Student: The target is a TIGR01244 family phosphatase from Pseudomonadota, or possibly one domain of it.

Target sequence: MATINRLNESLSVAPQLQPEDMAELAKAGFKTVLNNRPDGESEDQPSSAELAAAAEAAGLEYAHQPVVGNNISDVDIDGFDAIVSLAEQPVLAFCRTGTRCTTLWALTQADEQDNASILANAEQAGYDLSQLADRLDQRRGQ

Starting minibinder: RERPKLSPENRELKEYAYALLRELYENGISEETVERAKRLIEKFFKRYPDPEDRARLLVYMFKILR

Computed backbone of the complex, before any changes:
């Protein structure tokens, strides 16, 4: 079972899920699984279609928003915000390690919290985003 | 040859988005969800001048709303 890292009451993040994790996520009270990984990033990666079928079988909603980790655009950030804001909650978002999902979440928070609060929240969830401060400032100045 | 764009002109796209949202409301999504979706639609149209960016964001929104 993948490690689940809580960011807030609405959103948790995780590394790569497997199809068999979906039943456990449903038991834990999650309503929606969000996949931020493009298909084919790793040899042993389950496909989005495979994970969607497993989520459906477990009674979970499933969304696929592929985001390339070293090139996160503003459209990616606002897309992530829209999905999480409108999905049945709580949402479990995953990528390879959880870092990409946590980065997306952090950037959605630029207008809501100061940098120290955002980075402390990510660190408590297990993700060091200390290098994101300039990007948060850029997002905030839009 | 070329596929039709999913990013129509600004006026038509926004009106279409609100029509879809009204249909979803009539089919049972909550007023709170409608209010959140309206705020997102206005944000997308204010922040993104490119119709293709707007359309992509609306697709994410409406896929999750079903």
């Amino acid at each position: 079972m993948a490690t689940i890292n809580r960011l807030n009451e609405s959103l948790s993040v995780a590394p790569q899920l497997q199809p068999e994790d979906m039943a456990e996520l449903a038991k834990a009270g999650f309503k929606t699984v969000l996949n931020n990984r493009p298909d084919g990033e790793s040899e042993d990666q389950p496909s989005s279609a495979e994970l969607a079928a497993a989520a459906e079988a477990a009674g979970l909603e499933y969304a696929h928003q592929p985001v390339v980790g070293n090139n996160i655009s503003d459209v990616d950030i606002d897309g992530f915000d829209a999905i999480v804001s409108l999905a049945e909650q709580p949402v479990l978002a995953f990528c390879r390690t959880g870092t990409r999902c946590t980065t997306l979440w952090a950037l959605t928070q630029a207008d809501e919290q100061d940098n120290a609060s955002i980075l402390a929240n990510a660190e408590q969830a297990g993700y060091d985003l200390s290098q994101l401060a300039d990007r948060l400032d850029q997002r905030r100045g839009q | 040859r070329e596929r039709p764009k999913l990013s129509p002109e600004n006026r038509e796209l926004k009106e279409y988005a609100y029509a879809l949202l009204r249909e979803l409301y009539e089919n049972g999504i909550s007023e709170e969800t409608v209010e959140r979706a309206k705020r997102l639609i206005e944000k997308f149209f204010k922040r993104y001048p490119d119709p293709e960016d707007r359309a992509r964001l609306l697709v994410y929104m409406f896929k999750i709303l079903r």

Tutor: All structures and outcomes here come from computation, with nothing measured experimentally.

Student: What does p.Thr33Tyr/p.Met61Lys do to the binder?

Tutor: Predicted affinity decreases sharply. In helix 2, Tyr33 reaches target Leu86 better than threonine and hydrogen-bonds to its backbone. But in helix 3, Lys61 largely gives up methionine's contact with that leucine. A charge probably suits this greasy spot badly, though the edits aren't separated.

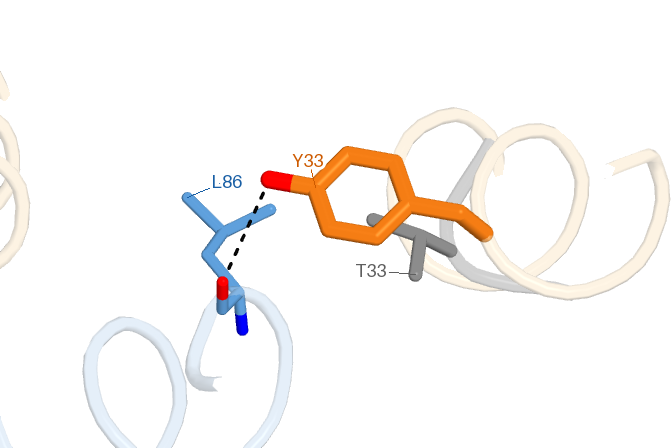
Binder p.Thr33Tyr beside target Leu86, with the old binder overlaid on the new pose: old side chain gray, new orange, target blue. The close-ups each come from a single predicted structure, whose polar contacts are dashed; some don't hold up in repeat predictions, and the text doesn't count them.

Student: And p.Arg47Lys/p.Ile64Phe?

Tutor: It scores below the running best, still the starting design. Phe64 in helix 3 extends isoleucine's contacts to target Glu61 and Ala63. However, shortening Arg47 in helix 2 loses its salt bridge to target Asp111, and binder Lys43 loses target Asp81. Those losses may outweigh the added packing.

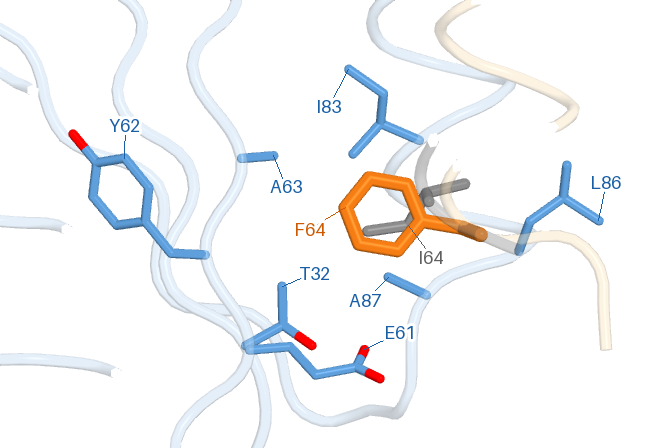
p.Ile64Phe among target Glu61, Ala63, Ile83, Leu86 and Ala87.

Student: How does p.Thr33Ser/p.Leu40Phe/p.Leu65Ile fare?

Tutor: The calculation strongly disfavors it. The binder settles differently, with Ser33 hydrogen-bonding to target Glu88. Phe40 in helix 2 and Ile65 in the tail both lose the leucines' hold on target Leu86, and binder Lys43 and Arg47 leave target Asp78. Both patches probably matter.

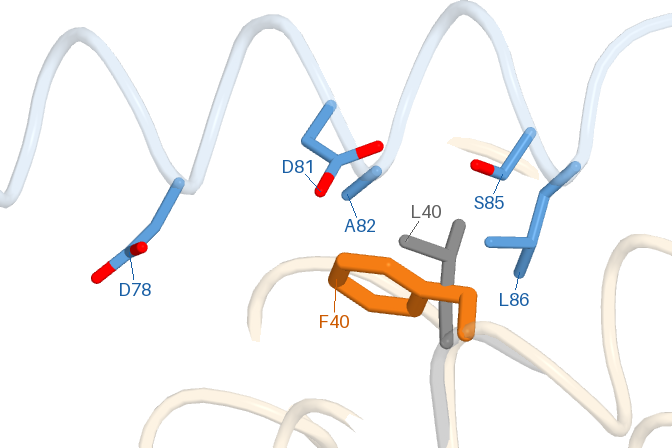
p.Leu40Phe near target Asp81, Ala82, Ser85 and Leu86, with the old binder overlaid on the new pose.

Student: What about p.Leu57Met/p.Met61Lys/p.Leu65His?

Tutor: It is a far poorer predicted binder, with no reliable placement on the target. Leu57 in helix 3 lay against target Val75 and Asp78, while Met61 and Leu65 covered target Leu86. Making that cover polar is a plausible cause.

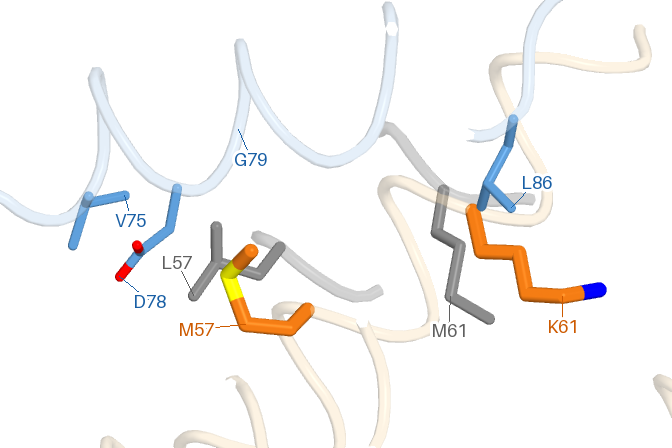
p.Leu57Met and p.Met61Lys with target Val75, Asp78, Gly79 and Leu86.

Student: Where does p.Leu40Phe/p.Lys43Trp/p.Leu57Ala land?

Tutor: Far below the running best, and its docking is uncertain. Tryptophan cannot replace Lys43's salt bridges to target Asp78 and Asp81, and alanine offers target Val75 much less surface than leucine. Either could be responsible.

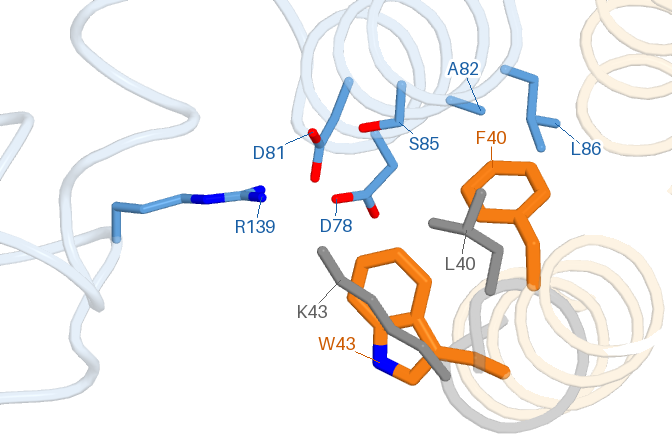
p.Leu40Phe and p.Lys43Trp near target Asp78, Asp81, Ala82 and Leu86.

Student: What happens with p.Leu40Ile/p.Leu57Glu?

Tutor: Predicted affinity decreases steeply. Ile40 keeps target Ala82 and Leu86 and adds Asp81 and Ser85, but Glu57 only grazes target Val75 and Asp78. An acid beside Asp78 is probably repelled, and binder Lys43 loses its bridge there too.

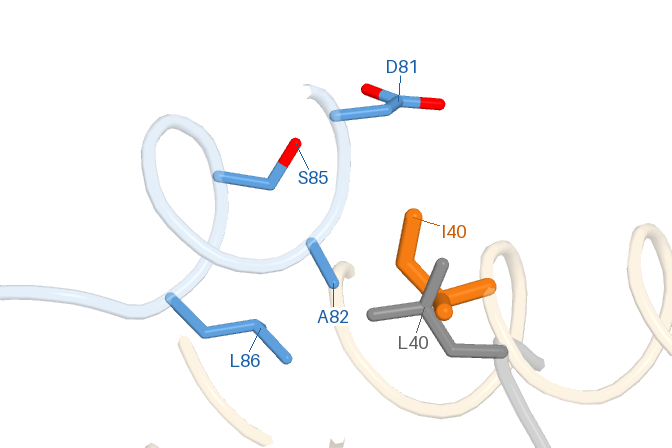
p.Leu40Ile against target Asp81, Ala82, Ser85 and Leu86.

Student: And p.Leu40Phe/p.Tyr60Ile/p.Ile64Arg?

Tutor: The combination is predicted to be harmless, with no clear gain. Phe40 spreads onto target Asp81 and Ser85. In helix 3, Ile60 trades target Gln65 for Gly79, while Arg64 bridges to target Glu61, its hydrocarbon stem still against Ile83 and Leu86. Gains and losses may cancel.

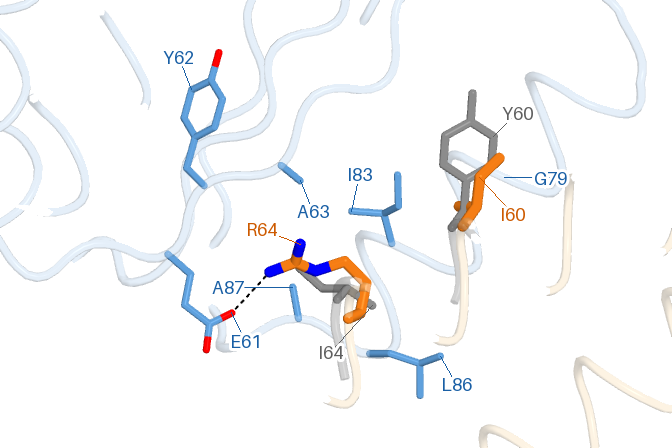
p.Ile64Arg and p.Tyr60Ile near target Glu61, Gly79, Ile83 and Leu86.

Student: Is p.Tyr48Phe/p.Leu57Val/p.Tyr60Arg helpful?

Tutor: It is predicted to be harmful. Without its hydroxyl, loop residue 48 loses hydrogen bonds to target Asp78 and the backbone of Asp74 and Val75. The shorter Val57 misses target Val75. Arg60 exchanges contact with target Ile83 for bonds to Gln65 and Asp76, apparently too little compensation.

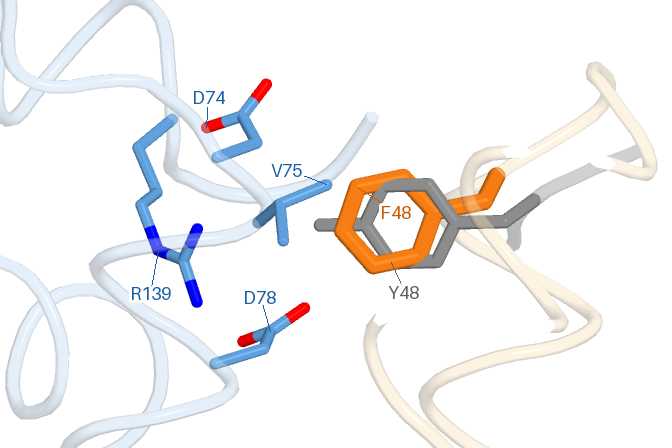
p.Tyr48Phe beside target Asp74, Val75 and Asp78.

Student: What comes of p.Thr33Leu/p.Leu40Phe/p.Ile64Met?

Tutor: Predicted affinity increases, and this becomes the running best. Leu33 rests on target Leu86, which threonine only brushed. Phe40 adds target Asp81 and Ser85, flexible Met64 adds Ala63, and binder Arg36 now meets target Leu86 and the Ser85 backbone. Fuller nonpolar coverage around Leu86 likely helps, though no single edit can be credited.

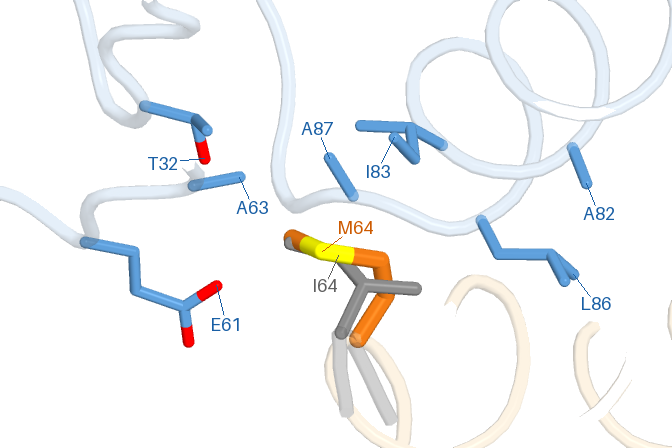
p.Ile64Met among target Ala63, Ile83, Leu86 and Ala87.

Student: Building on that, what about p.Glu12Ala/p.Val59Ala/p.Tyr60Ile?

Tutor: The calculation disfavors it heavily and finds no dependable pose. Of these binder residues, only Tyr60 held the target, at Gln65 and Ile83, and its replacement was tolerated earlier. Val59 in helix 3 might support the fold, but contacts don't settle it.

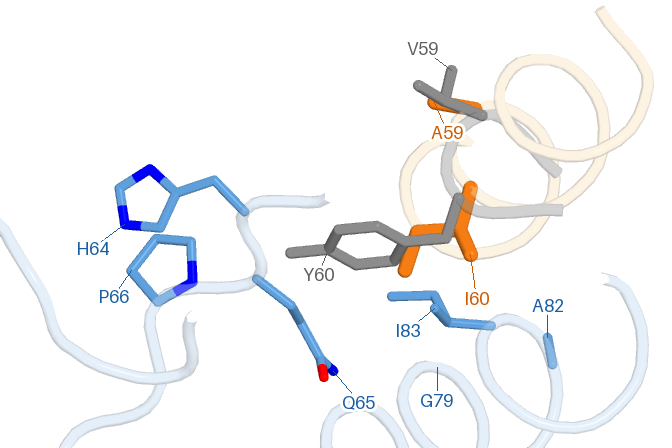
p.Tyr60Ile and p.Val59Ala near target Gln65, Gly79 and Ile83.

Student: How about p.Leu24Lys/p.Leu57Val?

Tutor: It scores far below the running best. Position 24 in helix 1 stays off the interface, but Val57 loses target Val75 and hardly reaches Asp78. The binder repositions, and its Lys43 parts from Asp78. Valine again seems too short.

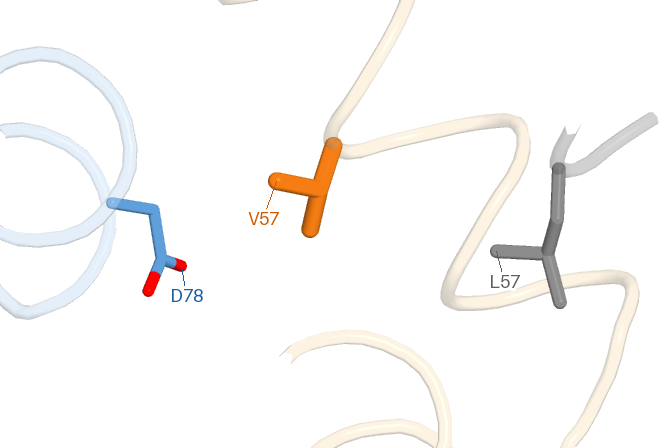
p.Leu57Val beside target Asp78, with the old binder overlaid on the new pose.

Student: And p.Glu26Arg/p.Lys63Ala?

Tutor: This is a much poorer predicted binder, with no trustworthy docking. Neither Glu26 in helix 1 nor Lys63 in helix 3 had a lasting target contact, so contacts don't explain it.

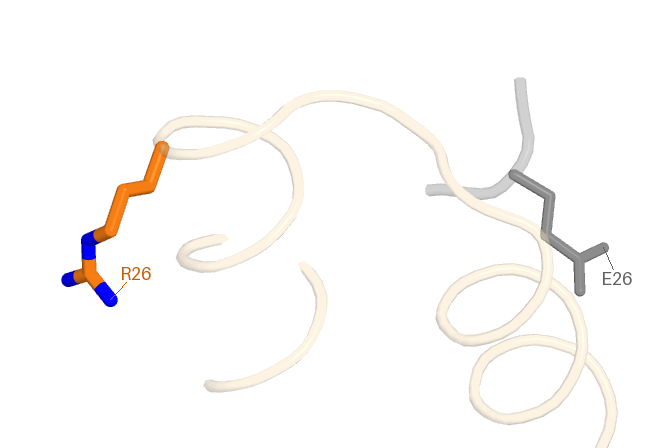
p.Glu26Arg overlaid on the earlier design's pose, with no target residue close enough to draw.

Student: What does p.Glu2Asp/p.Tyr25His/p.Tyr60Ile do?

Tutor: Predicted affinity is essentially unchanged, and the running best stands. Binder positions 2 and 25 lie off the interface. Ile60 again swaps target Gln65 for Gly79 while keeping Ile83, suggesting that the aromatic ring is dispensable.

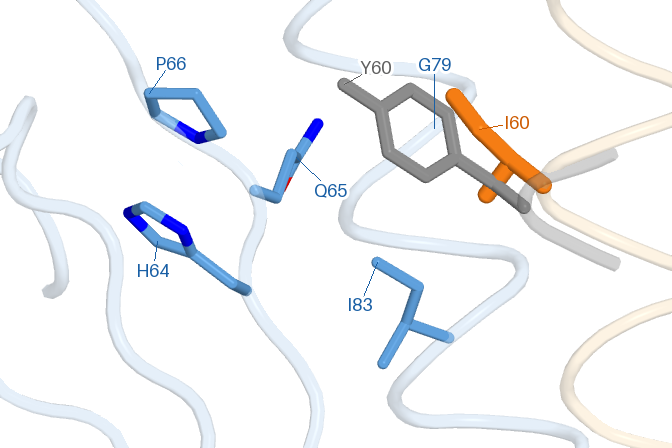
p.Tyr60Ile near target Gln65, Gly79 and Ile83.

Student: What about p.Val34Ala/p.Val59Ala?

Tutor: It is predicted to be very harmful, leaving the binder without a credible placement. Neither valine, in helices 2 and 3, engaged the target steadily. Trimming them may loosen the helical bundle. Both variants carrying Ala59 fare badly, though it never appears alone.

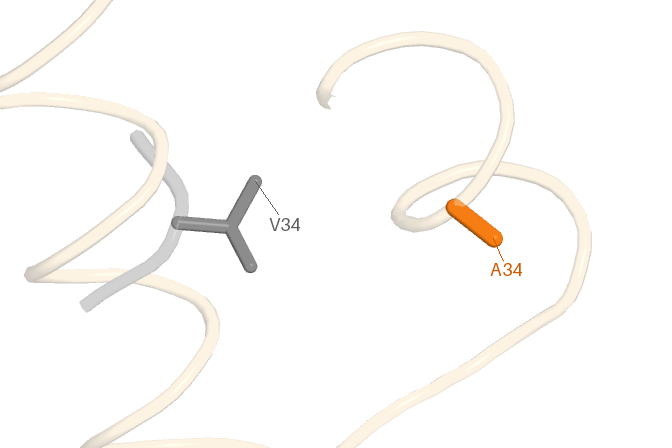
p.Val34Ala overlaid on the earlier design's pose, with no target residue close enough to draw.

Student: And p.Leu24Lys/p.Tyr25His/p.Arg56Lys?

Tutor: It scores level with the running best and isn't kept. The helix 1 edits stay clear of the target, and Lys56 in helix 3 skims target Val75 as arginine did. Since Lys24 is tolerated here, Val57 looks the likelier problem in their earlier pairing.

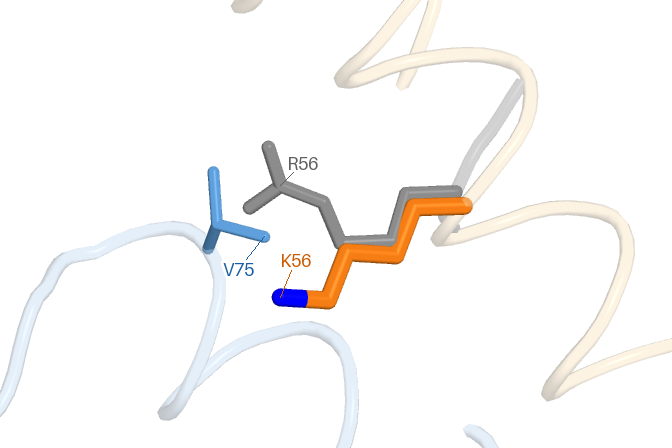
p.Arg56Lys beside target Val75.

Student: How does p.Arg3Phe/p.Arg56Lys compare?

Tutor: It is a better predicted binder and becomes the running best. The contacts don't show why: position 3, in the binder's opening loop, has no stable target partner before or after, and Lys56 still only skims target Val75. That edit brought no gain in the previous step's company, so Phe3 may contribute indirectly.

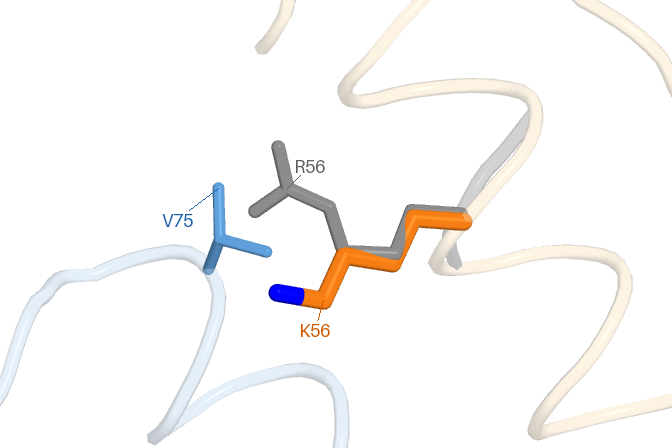
p.Arg56Lys next to target Val75.

Student: From there, what does p.Phe44Arg/p.Lys56Leu do?

Tutor: Predicted affinity decreases greatly, and the pose becomes unreliable. Phe44 in helix 2 lightly touched target Asp78 and Ala82, and Lys56 was similarly marginal. Arginine might disturb packing that the ring supported, but either edit could be responsible.

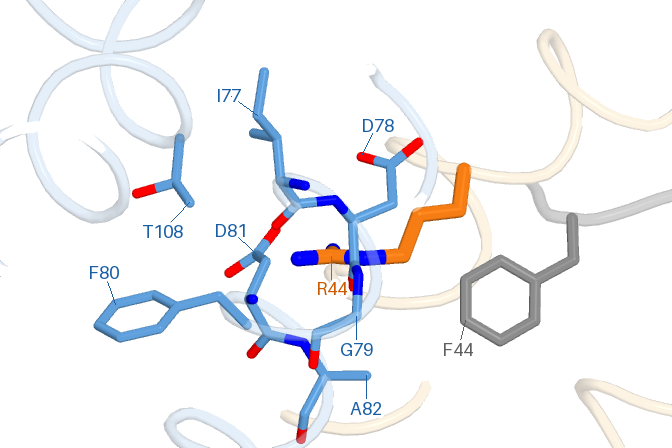
p.Phe44Arg overlaid on the earlier design's pose, near target Asp78, Asp81 and Ala82.

Student: And p.Leu33Gln/p.Arg36Tyr?

Tutor: The calculation disfavors it. Polar Gln33 scarcely meets target Leu86. Nearby in helix 2, Tyr36 lies against target Ser85 and Leu86 but lacks arginine's backbone hydrogen bond, and binder Phe40 loses target Asp81, Ser85 and Leu86. Thinner coverage of this patch probably explains the drop.

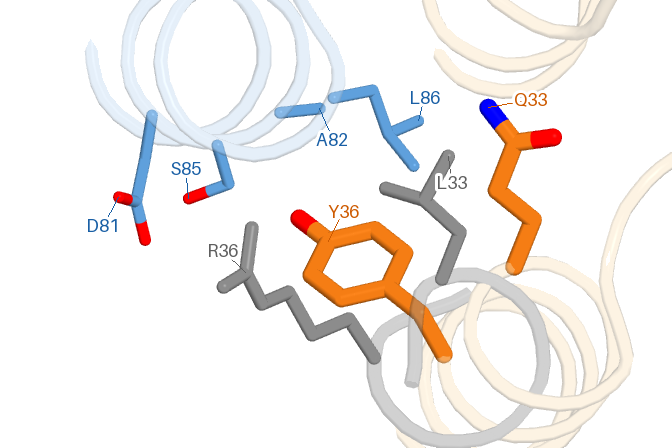
p.Arg36Tyr and p.Leu33Gln near target Ser85 and Leu86.

Student: Which design is best overall?

Tutor: The one carrying p.Arg3Phe/p.Thr33Leu/p.Leu40Phe/p.Arg56Lys/p.Ile64Met. It is a far better predicted binder than the start, with a confidently modelled interface.

Final sequence: REFPKLSPENRELKEYAYALLRELYENGISEELVERAKRFIEKFFKRYPDPEDRAKLLVYMFKMLR

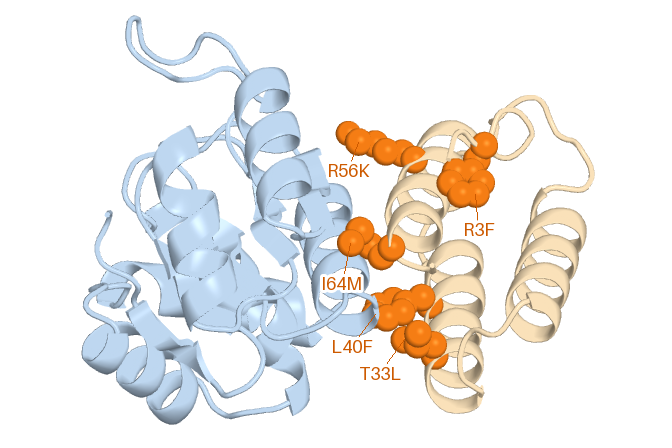
The final complex, target pale blue and binder pale orange, with side chains that differ from the start as orange spheres.

Student: So what does this target want from a binder?

Tutor: The predictions favor covering its helical face from Asp74 to Leu86, although combined edits leave individual contributions uncertain. Around target Ala82, Ile83 and Leu86, they favor sizeable nonpolar side chains: binder Leu33, Phe40, Met61, Met64 and Leu65, with Arg36 hydrogen-bonding to the target's Ser85 backbone.

At target Asp78 and Asp81, they favor positive partners, supplied by binder Lys43 and Arg47, while binder Arg66 pairs with target Glu61. Near target Val75, they favor leucine at binder position 57 and tyrosine at 48, whose hydroxyl bonds to the target. Binder position 60 can accommodate tyrosine or isoleucine against target Ile83.

The predictions argue against shortening or charging binder Leu57, putting lysine at 61, making the cover over target Leu86 more polar, or removing the charge at binder position 43. They also suggest caution with binder Val34, Phe44 and Val59, which touch the target little or not at all but may hold the helices in place.